Interviewer: The starting design is an 88-residue minibinder against a Helicobacter protein containing the C-terminal domain of the septum formation inhibitor MinC.

The target sequence is: MLEARQKNLRAFVISQGNQEEIIKYIEQNHILLRSFLLIFSAGLLNEEIKQLLCQKELNFVEENPNNPLKISNSKTNTNAIEEIRIDNTSKAQETKQETYKTKIISRTIRSGEEIISLGDLSVFGQVNSGAFLQSEGNLQIFGASMGDILCNGEYLILNAFEGGNVIFGGEIIEREKLLDKKAKKIYKKDEKIIIEEL

The starting binder is: GRYRRRVRRAFRQVRRLVRRLFRRHGKRIPREVVRRVRKAYRLVRDNPGSAMRAIGLAMAVLYRALSKVLPDDGIAEQLIRIANDFNQ

Backbone model:
């Protein structure tokens, strides 16, 4: 059954650049760019760039030259957000959440691997130093964790923290609070990050 | 060392950006933002072997902190400029 709904979203416009410049920009900034819909002017995308965007699980479109988007300049006193708004300002619709499949990995995640989940992520294995994990949902790591972790869900479970950078809810978690090697549940309560031994 | 000067230079630009953003909107800089800038600085300083990922993580953290309390008027774009300069 079809469901359709008008929504507002944030966009990041890429209006010029050669292939090398665009690839470098994406590789350097993909973590932050995941917060946006990327809009590429016509003619900028090719298959290599599209493959990288998909690999980094970025949301993108190419502007249709026959129906260009009206994108106002930032900083003008016109209500610039209004010109790229898709939603008719209904705020009641902003409370709905999309559901994504849980990604489950039952192996060691090796150095250099990047695992990204738009939903929950469960890792039944070790996360090696040099690996990067990002979950927009809840994240559970049952093996030793030495990689970099970014969790934007409601909670993060680390059974055996051994190293790496941990970002939860937009906060960098101090390693000293994780080094006792006890299993931890990290979550937000009353706008504060709580680290609870399990 | 040369890396630490690079990090200090990038974070001078971050602090300048933060002051400009809050002044533009007539607001004082919250203590929470100051703390997050400091934590972001330490993240990059302490990870020279993975500098590109570290600066990317730092900018994502700063974007989330700033966008909570300011209108999102080019914040990400300006943070990315600083990160790209750092990565050159």
């Amino acid at each position: 059954m079809l469901e359709a709904r008008q929504k507002n979203l944030r966009a990041f416009v890429i209006s010029q650049g050669n292939q090398e410049e665009i690839i470098k920009y994406i590789e350097q900034n993909h973590i932050l760019l995941r917060s946006f819909l990327l809009i590429f002017s016509a003619g900028l995308l090719n298959e290599e760039i599209k493959q990288l965007l998909c690999q980094k699980e970025l949301n993108f479109v190419e502007e249709n030259p026959n129906n260009p988007l009206k994108i106002s300049n930032s900083k003008t006193n016109t209500n610039a957000i209004e010109e790229i708004r898709i939603d008719n300002t209904s705020k009641a619709q902003e409370t709905k959440q999309e559901t994504y499949k849980t990604k489950i990995i039952s192996r060691t995640i090796r150095s250099g691997e990047e695992i990204i989940s738009l939903g929950d992520l469960s890792v039944f294995g070790q996360v090696n130093s040099g690996a990067f994990l990002q979950s927009e949902g809840n994240l559970q790591i049952f093996g030793a964790s030495m990689g970099d972790i970014l969790c934007n869900g409601e909670y993060l479970i680390l059974n055996a923290f051994e190293g790496g950078n941990v970002i939860f809810g937009g906060e960098i978690i101090e390693r000293e609070k994780l080094l006792d090697k006890k299993a931890k549940k990290i979550y937000k309560k009353d706008e504060k990050i709580i680290i609870e031994e399990l | 060392g040369r890396y630490r000067r690079r990090v200090r230079r990038a974070f001078r630009q971050v602090r300048r950006l933060v002051r400009r953003l809050f002044r533009r909107h007539g607001k004082r800089i919250p203590r929470e933002v100051v703390r997050r800038v400091r934590k972001a600085y330490r993240l990059v300083r302490d990870n020279p072997g993975s500098a590109m990922r570290a600066i990317g993580l730092a900018m994502a953290v700063l974007y989330r902190a700033l966008s909570k309390v300011l209108p999102d008027d080019g914040i990400a774009e300006q943070l990315i400029r600083i990160a790209n300069d750092f990565n050159q």

How does it sit?

Designer: Binder helix 3 runs across the middle of the site, over the target's hydrophobic Ile31, Leu32 and Ile167. Helix 2 lies beside target Glu171 and Ile172, while helix 4 nestles its Ile80 among target Phe12, Tyr25, Leu32 and Leu33. All structures and outcomes here are computed predictions, not measurements.

Interviewer: What happens on changing binder glycine 56 to glutamine?

Designer: Predicted binding is greatly improved. Glycine, in helix 3, only grazes target Ile31. Glutamine hydrogen-bonds to the target backbone at Glu27, Gln28, His30 and Ile31, and rests against Gln28, Asn29 and Ile31. An amide can both donate and accept hydrogen bonds, which probably suits this accessible backbone. Binder Arg36 and Leu57 also gain contacts, and this mutant becomes the working design.

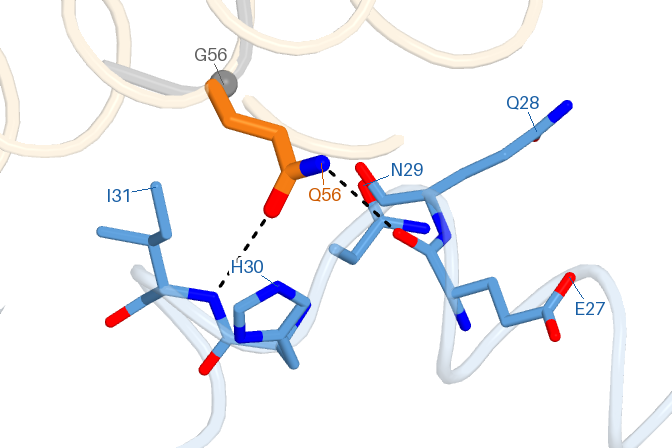
Glycine 56 to glutamine, with the old residue in gray, the new in orange and target Glu27 through Ile31 in blue. Here and below, any dashes link polar atoms that lie close in one sampled model; the text counts only contacts that most of the models share.

Interviewer: What about glutamine 56 to serine with methionine 59 to valine?

Designer: Predicted binding is sharply reduced. The mutant cannot be placed reliably, so its contacts are unknown. Serine is probably too short for glutamine's backbone bonds, and valine is less suited to helix 3 than methionine, which brushes target Leu32. Either replacement could be responsible, and neither is kept.

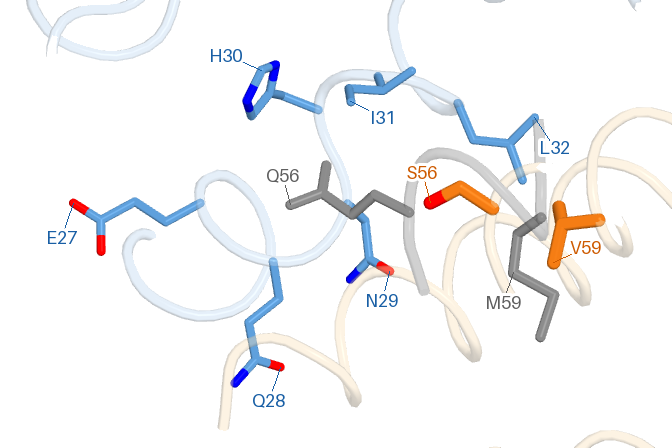
Glutamine 56 to serine and methionine 59 to valine, overlaid on the earlier pose beside target Glu27 through Leu32.

Interviewer: And serine 50 to arginine?

Designer: That leaves predicted binding essentially unchanged. This loop serine hardly reaches target Asp148, whereas arginine forms a salt bridge with it. Binder Arg53 already pairs with that aspartate, so a second positive charge may add little. Serine stays.

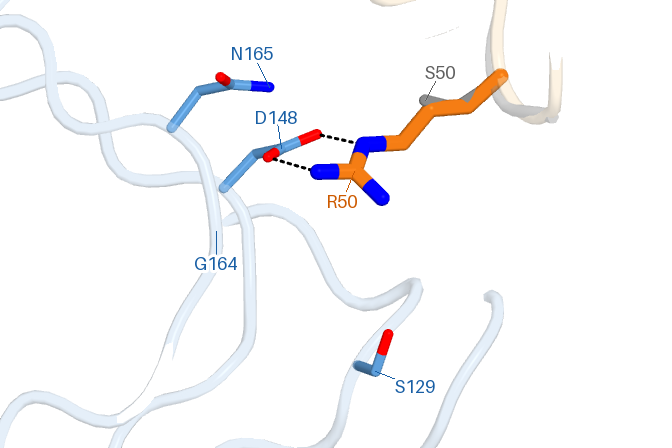
Serine 50 to arginine, with target Ser129, Asp148, Gly164 and Asn165.

Interviewer: How does tyrosine 63 to asparagine fare alongside arginine 64 to lysine?

Designer: Predicted binding is about the same. In helix 3, Tyr63 hydrogen-bonds to target Arg10 and lies against Leu32 and Phe36; asparagine keeps only the Leu32 contact. Lysine stays against target Gly169 and Gly170, giving up arginine's hydrogen bond to Asn152 but also its closeness to the positive Lys188. Losses and relieved repulsion may cancel. The pair is not adopted.

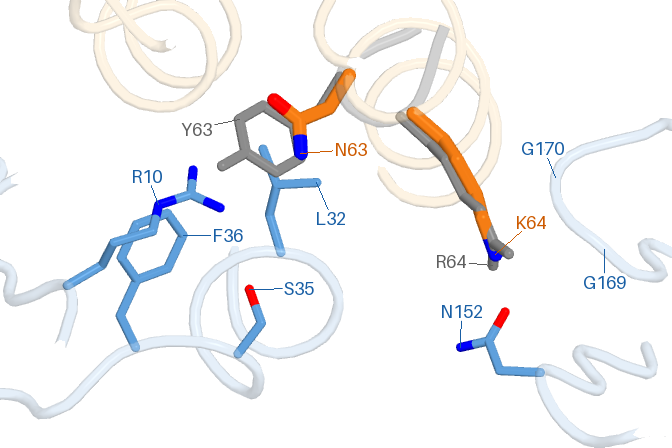
Tyrosine 63 to asparagine and arginine 64 to lysine, near target Arg10, Leu32, Phe36, Asn152 and Gly170.

Interviewer: What comes of glutamate 77 to asparagine with asparagine 87 to glutamate?

Designer: A large reduction in predicted binding, so both are dropped. In the working design these helix 4 residues touch target Phe12 and Gln28, respectively. The mutant has no dependable bound arrangement, so contacts cannot explain the loss or assign it to one replacement.

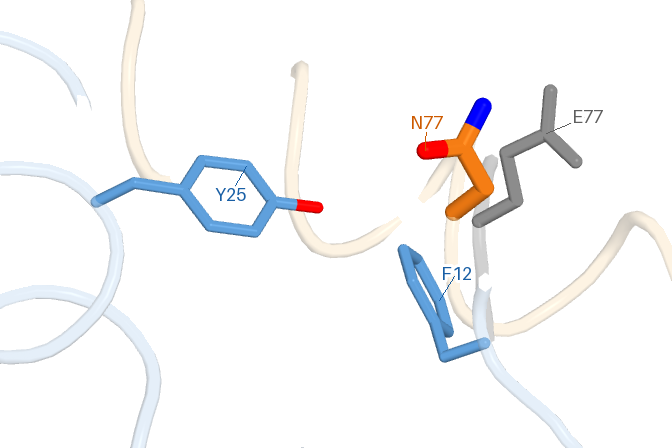
Glutamate 77 to asparagine, overlaid on the earlier pose beside target Phe12 and Tyr25.

Interviewer: Suppose tyrosine 63 to asparagine comes with arginine 64 to glutamine?

Designer: Predicted binding holds level. Asn63 again retains only target Leu32, while the neutral Gln64 hydrogen-bonds to the backbone of target Gly169 and Gly170. Binder Lys39 gains a salt bridge to target Glu171. The original pair stays, though it appears replaceable.

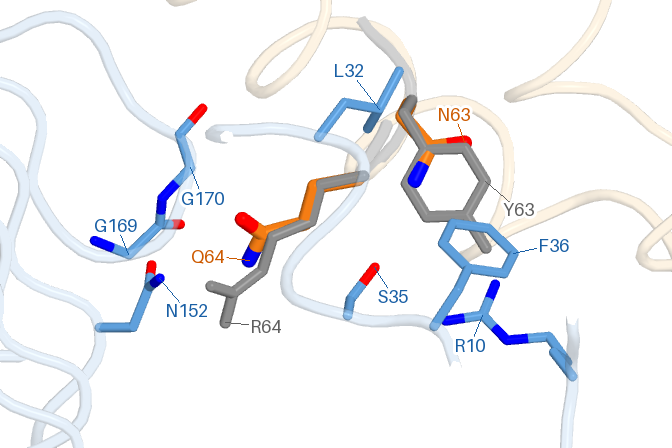
Tyrosine 63 to asparagine and arginine 64 to glutamine, near target Arg10, Leu32, Phe36, Gly169 and Gly170.

Interviewer: What does arginine 36 to leucine do?

Designer: There is no real change in predicted binding. From helix 2, arginine makes a salt bridge with target Glu171 and a hydrogen bond to the Gly170 backbone; leucine only skims both. Binder Lys39 switches its salt bridge from target Glu174 to Glu171, which may compensate. Arginine is retained.

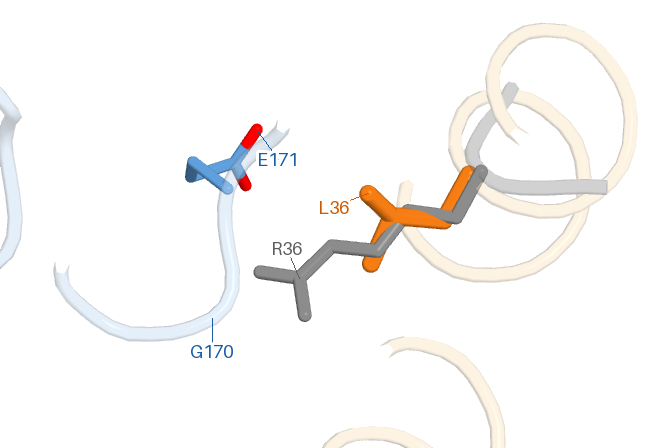
Arginine 36 to leucine, beside target Gly170 and Glu171.

Interviewer: And proline 71 to leucine together with asparagine 84 to serine?

Designer: Predicted binding is effectively unchanged. Loop position 71 has no consistent target contact with either side chain. In helix 4, the shorter serine loses asparagine's hydrogen bond to target Asn29, and elsewhere binder Asp72 loses its salt bridge to target Arg10. These polar links seem dispensable here, but the mutant is not carried forward.

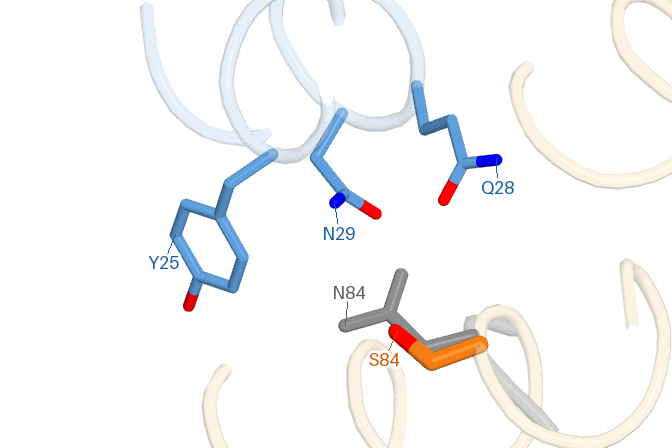
Asparagine 84 to serine, with target Tyr25, Gln28 and Asn29.

Interviewer: How about glutamine 56 to arginine?

Designer: This strongly reduces predicted binding. Arginine still bonds to the target backbone at Glu27 and Gln28, but loses the bonds to His30 and Ile31 and the packing against Asn29 and Ile31. Binder Leu57, Ile80 and Asn87 also lose contacts. The longer, charged side chain probably fits poorly and unsettles its surroundings, so glutamine stays.

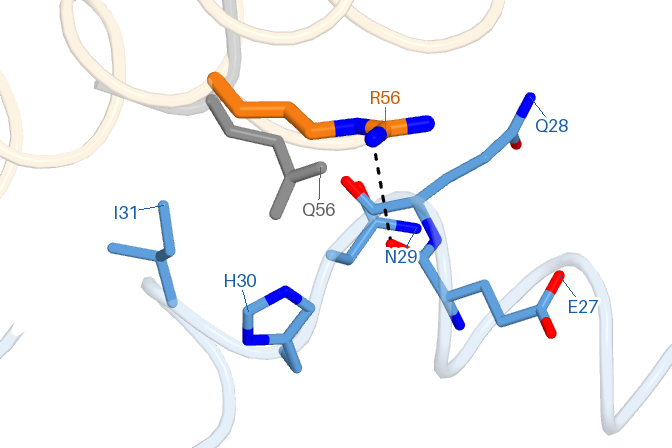
Glutamine 56 to arginine, beside target Glu27 through Ile31.

Interviewer: What follows from alanine 40 to threonine?

Designer: Predicted binding is reduced. Either residue, in helix 2, makes only glancing contact with target Ile172, so the direct contacts explain little. However, binder Val61 loses its packing against that isoleucine, and Leu57 against target Leu150. The branched threonine may nudge helix 3 out of place. Alanine remains.

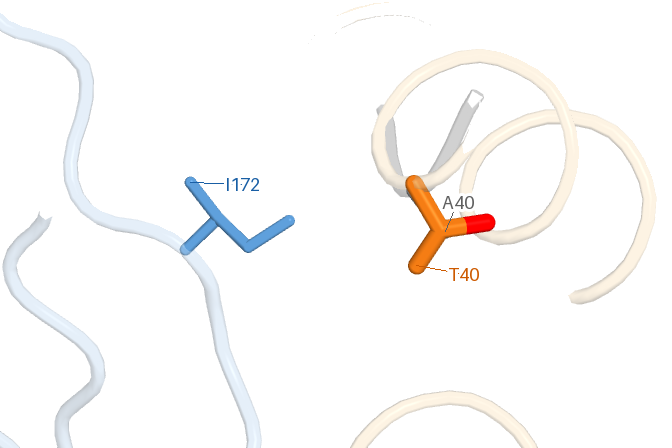
Alanine 40 to threonine, next to target Ile172.

Interviewer: What of glutamate 77 to arginine plus isoleucine 80 to valine?

Designer: Predicted binding is greatly reduced, and no trustworthy placement emerges. Ile80 sits in the largely hydrophobic cluster of target Phe12, Tyr25, Asn29, Leu32 and Leu33, which the smaller valine may underfill. Reversing the charge at position 77, beside target Phe12, could also matter. The effects cannot be separated, and both replacements are discarded.

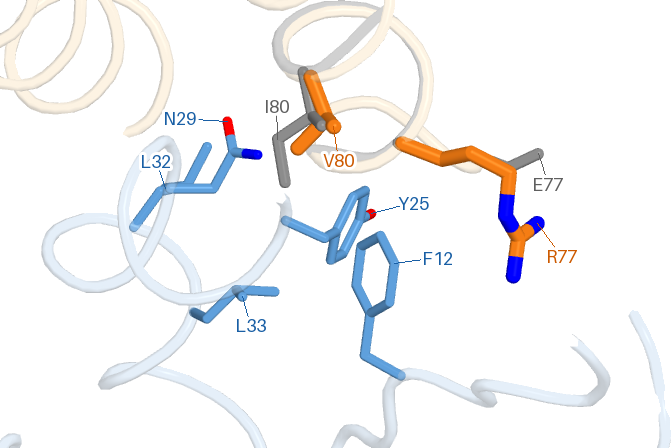
Glutamate 77 to arginine and isoleucine 80 to valine, overlaid on the earlier pose with target Phe12, Tyr25, Asn29, Leu32 and Leu33.

Interviewer: And arginine 36 to glutamine with glutamate 77 to tryptophan?

Designer: Predicted binding stays much as it is. Gln36 gives up the salt bridge to target Glu171, while Trp77 keeps the contact with target Phe12 and also reaches Thr76 and Thr78. A gain might offset a loss, or both might be minor. Glutamate is evidently not required at 77 in this combination, though the working design stays as before.

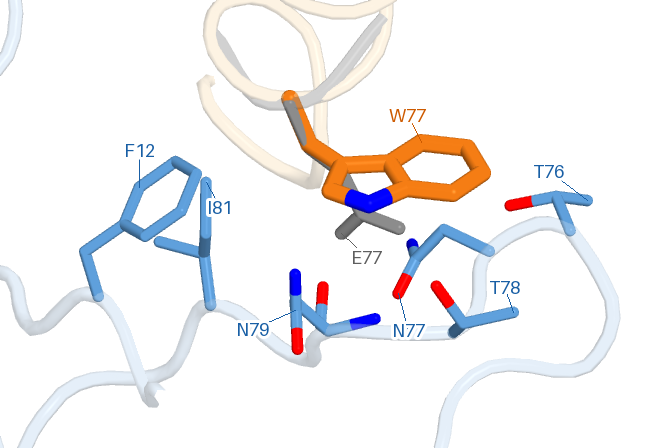
Glutamate 77 to tryptophan, with target residues including Phe12, Thr76 and Thr78.

Interviewer: What happens with asparagine 47 to serine and alanine 60 to tyrosine?

Designer: Predicted binding is improved. Loop residue 47 hydrogen-bonds to target Asn165 either way. In helix 3, Ala60 scarcely meets target Ile31 and Leu32, whereas tyrosine presses against both, reaches Leu150 and hydrogen-bonds to Asn152. A ring with a polar tip plausibly suits this hydrophobic patch with its polar edge, even though binder Arg36, Leu57 and Arg64 shed some contacts. Neither replacement is seen alone, so the credit belongs to the pair, and both enter the working design.

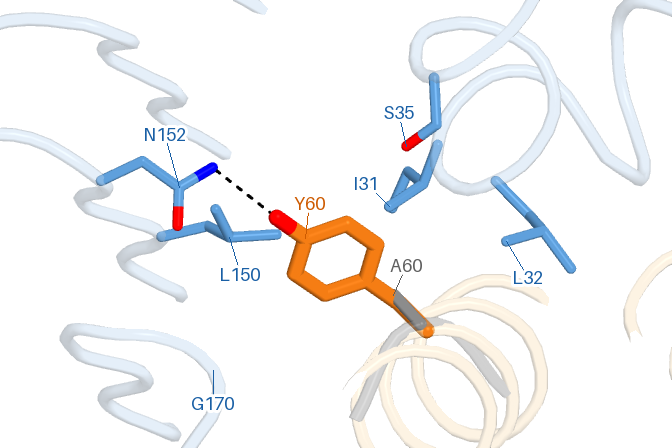
Alanine 60 to tyrosine, among target Ile31, Leu32, Leu150 and Asn152.

Interviewer: From there, what about glutamine 56 to serine with aspartate 72 to asparagine?

Designer: Predicted binding is roughly unchanged. Serine loses the backbone hydrogen bonds and only brushes target Gln28 and Ile31. Loop residue Asn72 touches target Arg10 without aspartate's salt bridge. The earlier Ser56 mutant may have suffered from its valine, or Tyr60 may now supply enough support to make glutamine less important. Neither replacement is kept.

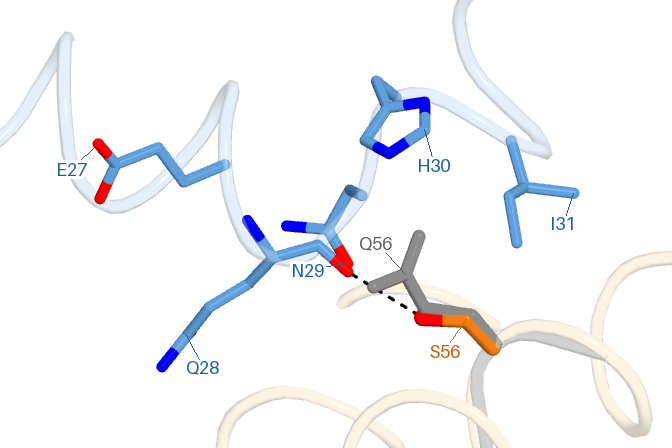
Glutamine 56 to serine, beside target Glu27 through Ile31.

Interviewer: How does arginine 53 to leucine do with tyrosine 60 to phenylalanine?

Designer: It brings a steep reduction in predicted binding, with no reliable model of the complex. Arg53, in helix 3, forms a salt bridge with target Asp148, bonds to the Gly130 backbone and lies against Phe132. Leucine cannot make those polar links, and phenylalanine lacks the hydroxyl for bonding to target Asn152. Either loss, or both, could account for the result. Arginine and tyrosine stay.

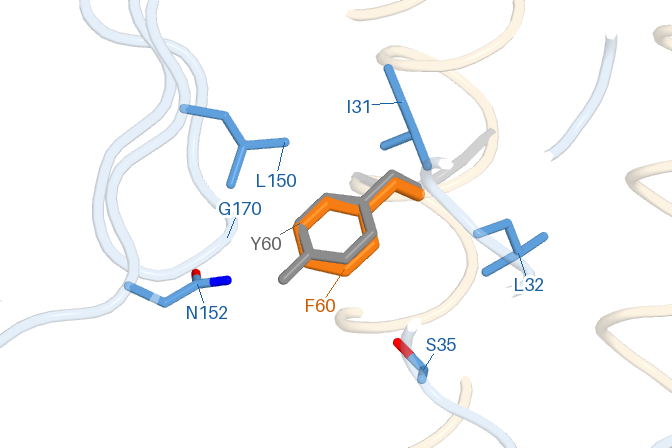
Tyrosine 60 to phenylalanine, overlaid on the earlier pose among target Ile31, Leu32, Leu150 and Asn152.

Interviewer: And glutamine 56 to methionine?

Designer: Predicted binding shows no appreciable change. Methionine gives up the backbone hydrogen bonds and lies against target Asn29 and Leu32, while binder Met52, Leu57 and Tyr60 lose some packing. A flexible, neutral side chain seems acceptable, again suggesting that glutamine's bonds are dispensable once Ser47 and Tyr60 are present. The working design keeps glutamine.

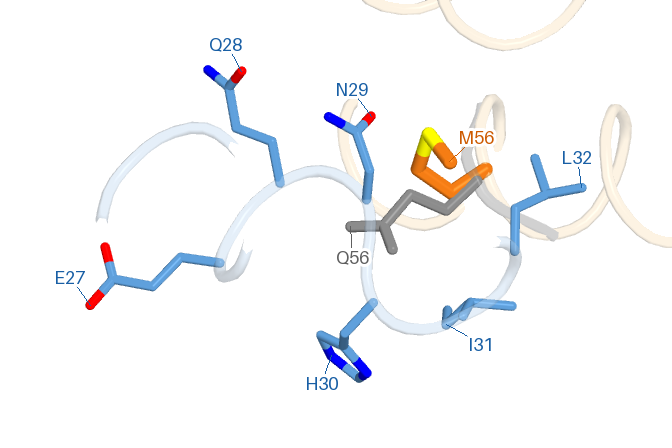
Glutamine 56 to methionine, beside target Glu27 through Leu32.

Interviewer: Which design is best overall?

Designer: The one combining glycine 56 to glutamine, asparagine 47 to serine and alanine 60 to tyrosine. Its predicted binding is greatly improved over the start, and its interface is modelled with confidence.

Its sequence is: GRYRRRVRRAFRQVRRLVRRLFRRHGKRIPREVVRRVRKAYRLVRDSPGSAMRAIQLAMYVLYRALSKVLPDDGIAEQLIRIANDFNQ

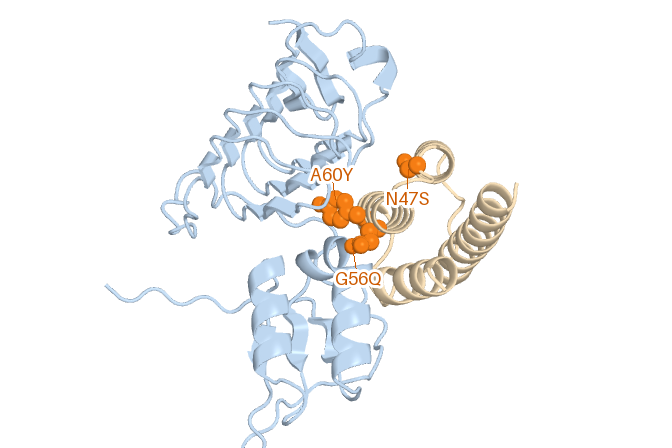
The whole final complex, with the target pale blue, the binder pale orange and side chains that differ from the start as orange spheres.

Interviewer: So what does this target want from a binder?

Designer: The predictions favor a helix 3 that combines packing with hydrogen bonds around target Ile31. Glutamine at binder position 56 gives the clearest gain, although methionine, or serine alongside Asn72, is tolerated in the final background. They also favor tyrosine at 60, seen together with serine at 47, spanning target Ile31, Leu32, Leu150 and Asn152.

Arginine at 53, facing target Asp148, and isoleucine at 80, in the cluster around target Phe12, look worth preserving, though that evidence comes from paired replacements. Hydrophobic Leu57 and Val61 cover target Ile167 but are never varied. Binder positions 36, 50, 63, 64, 71, 72 and 84 accept the replacements tried without a predicted gain, even when a salt bridge is added.

The predictions argue against arginine at 56 and threonine in place of the small alanine at 40. They also disfavor the combinations of Ser56 with Val59, Asn77 with Glu87, Arg77 with Val80, and Leu53 with Phe60.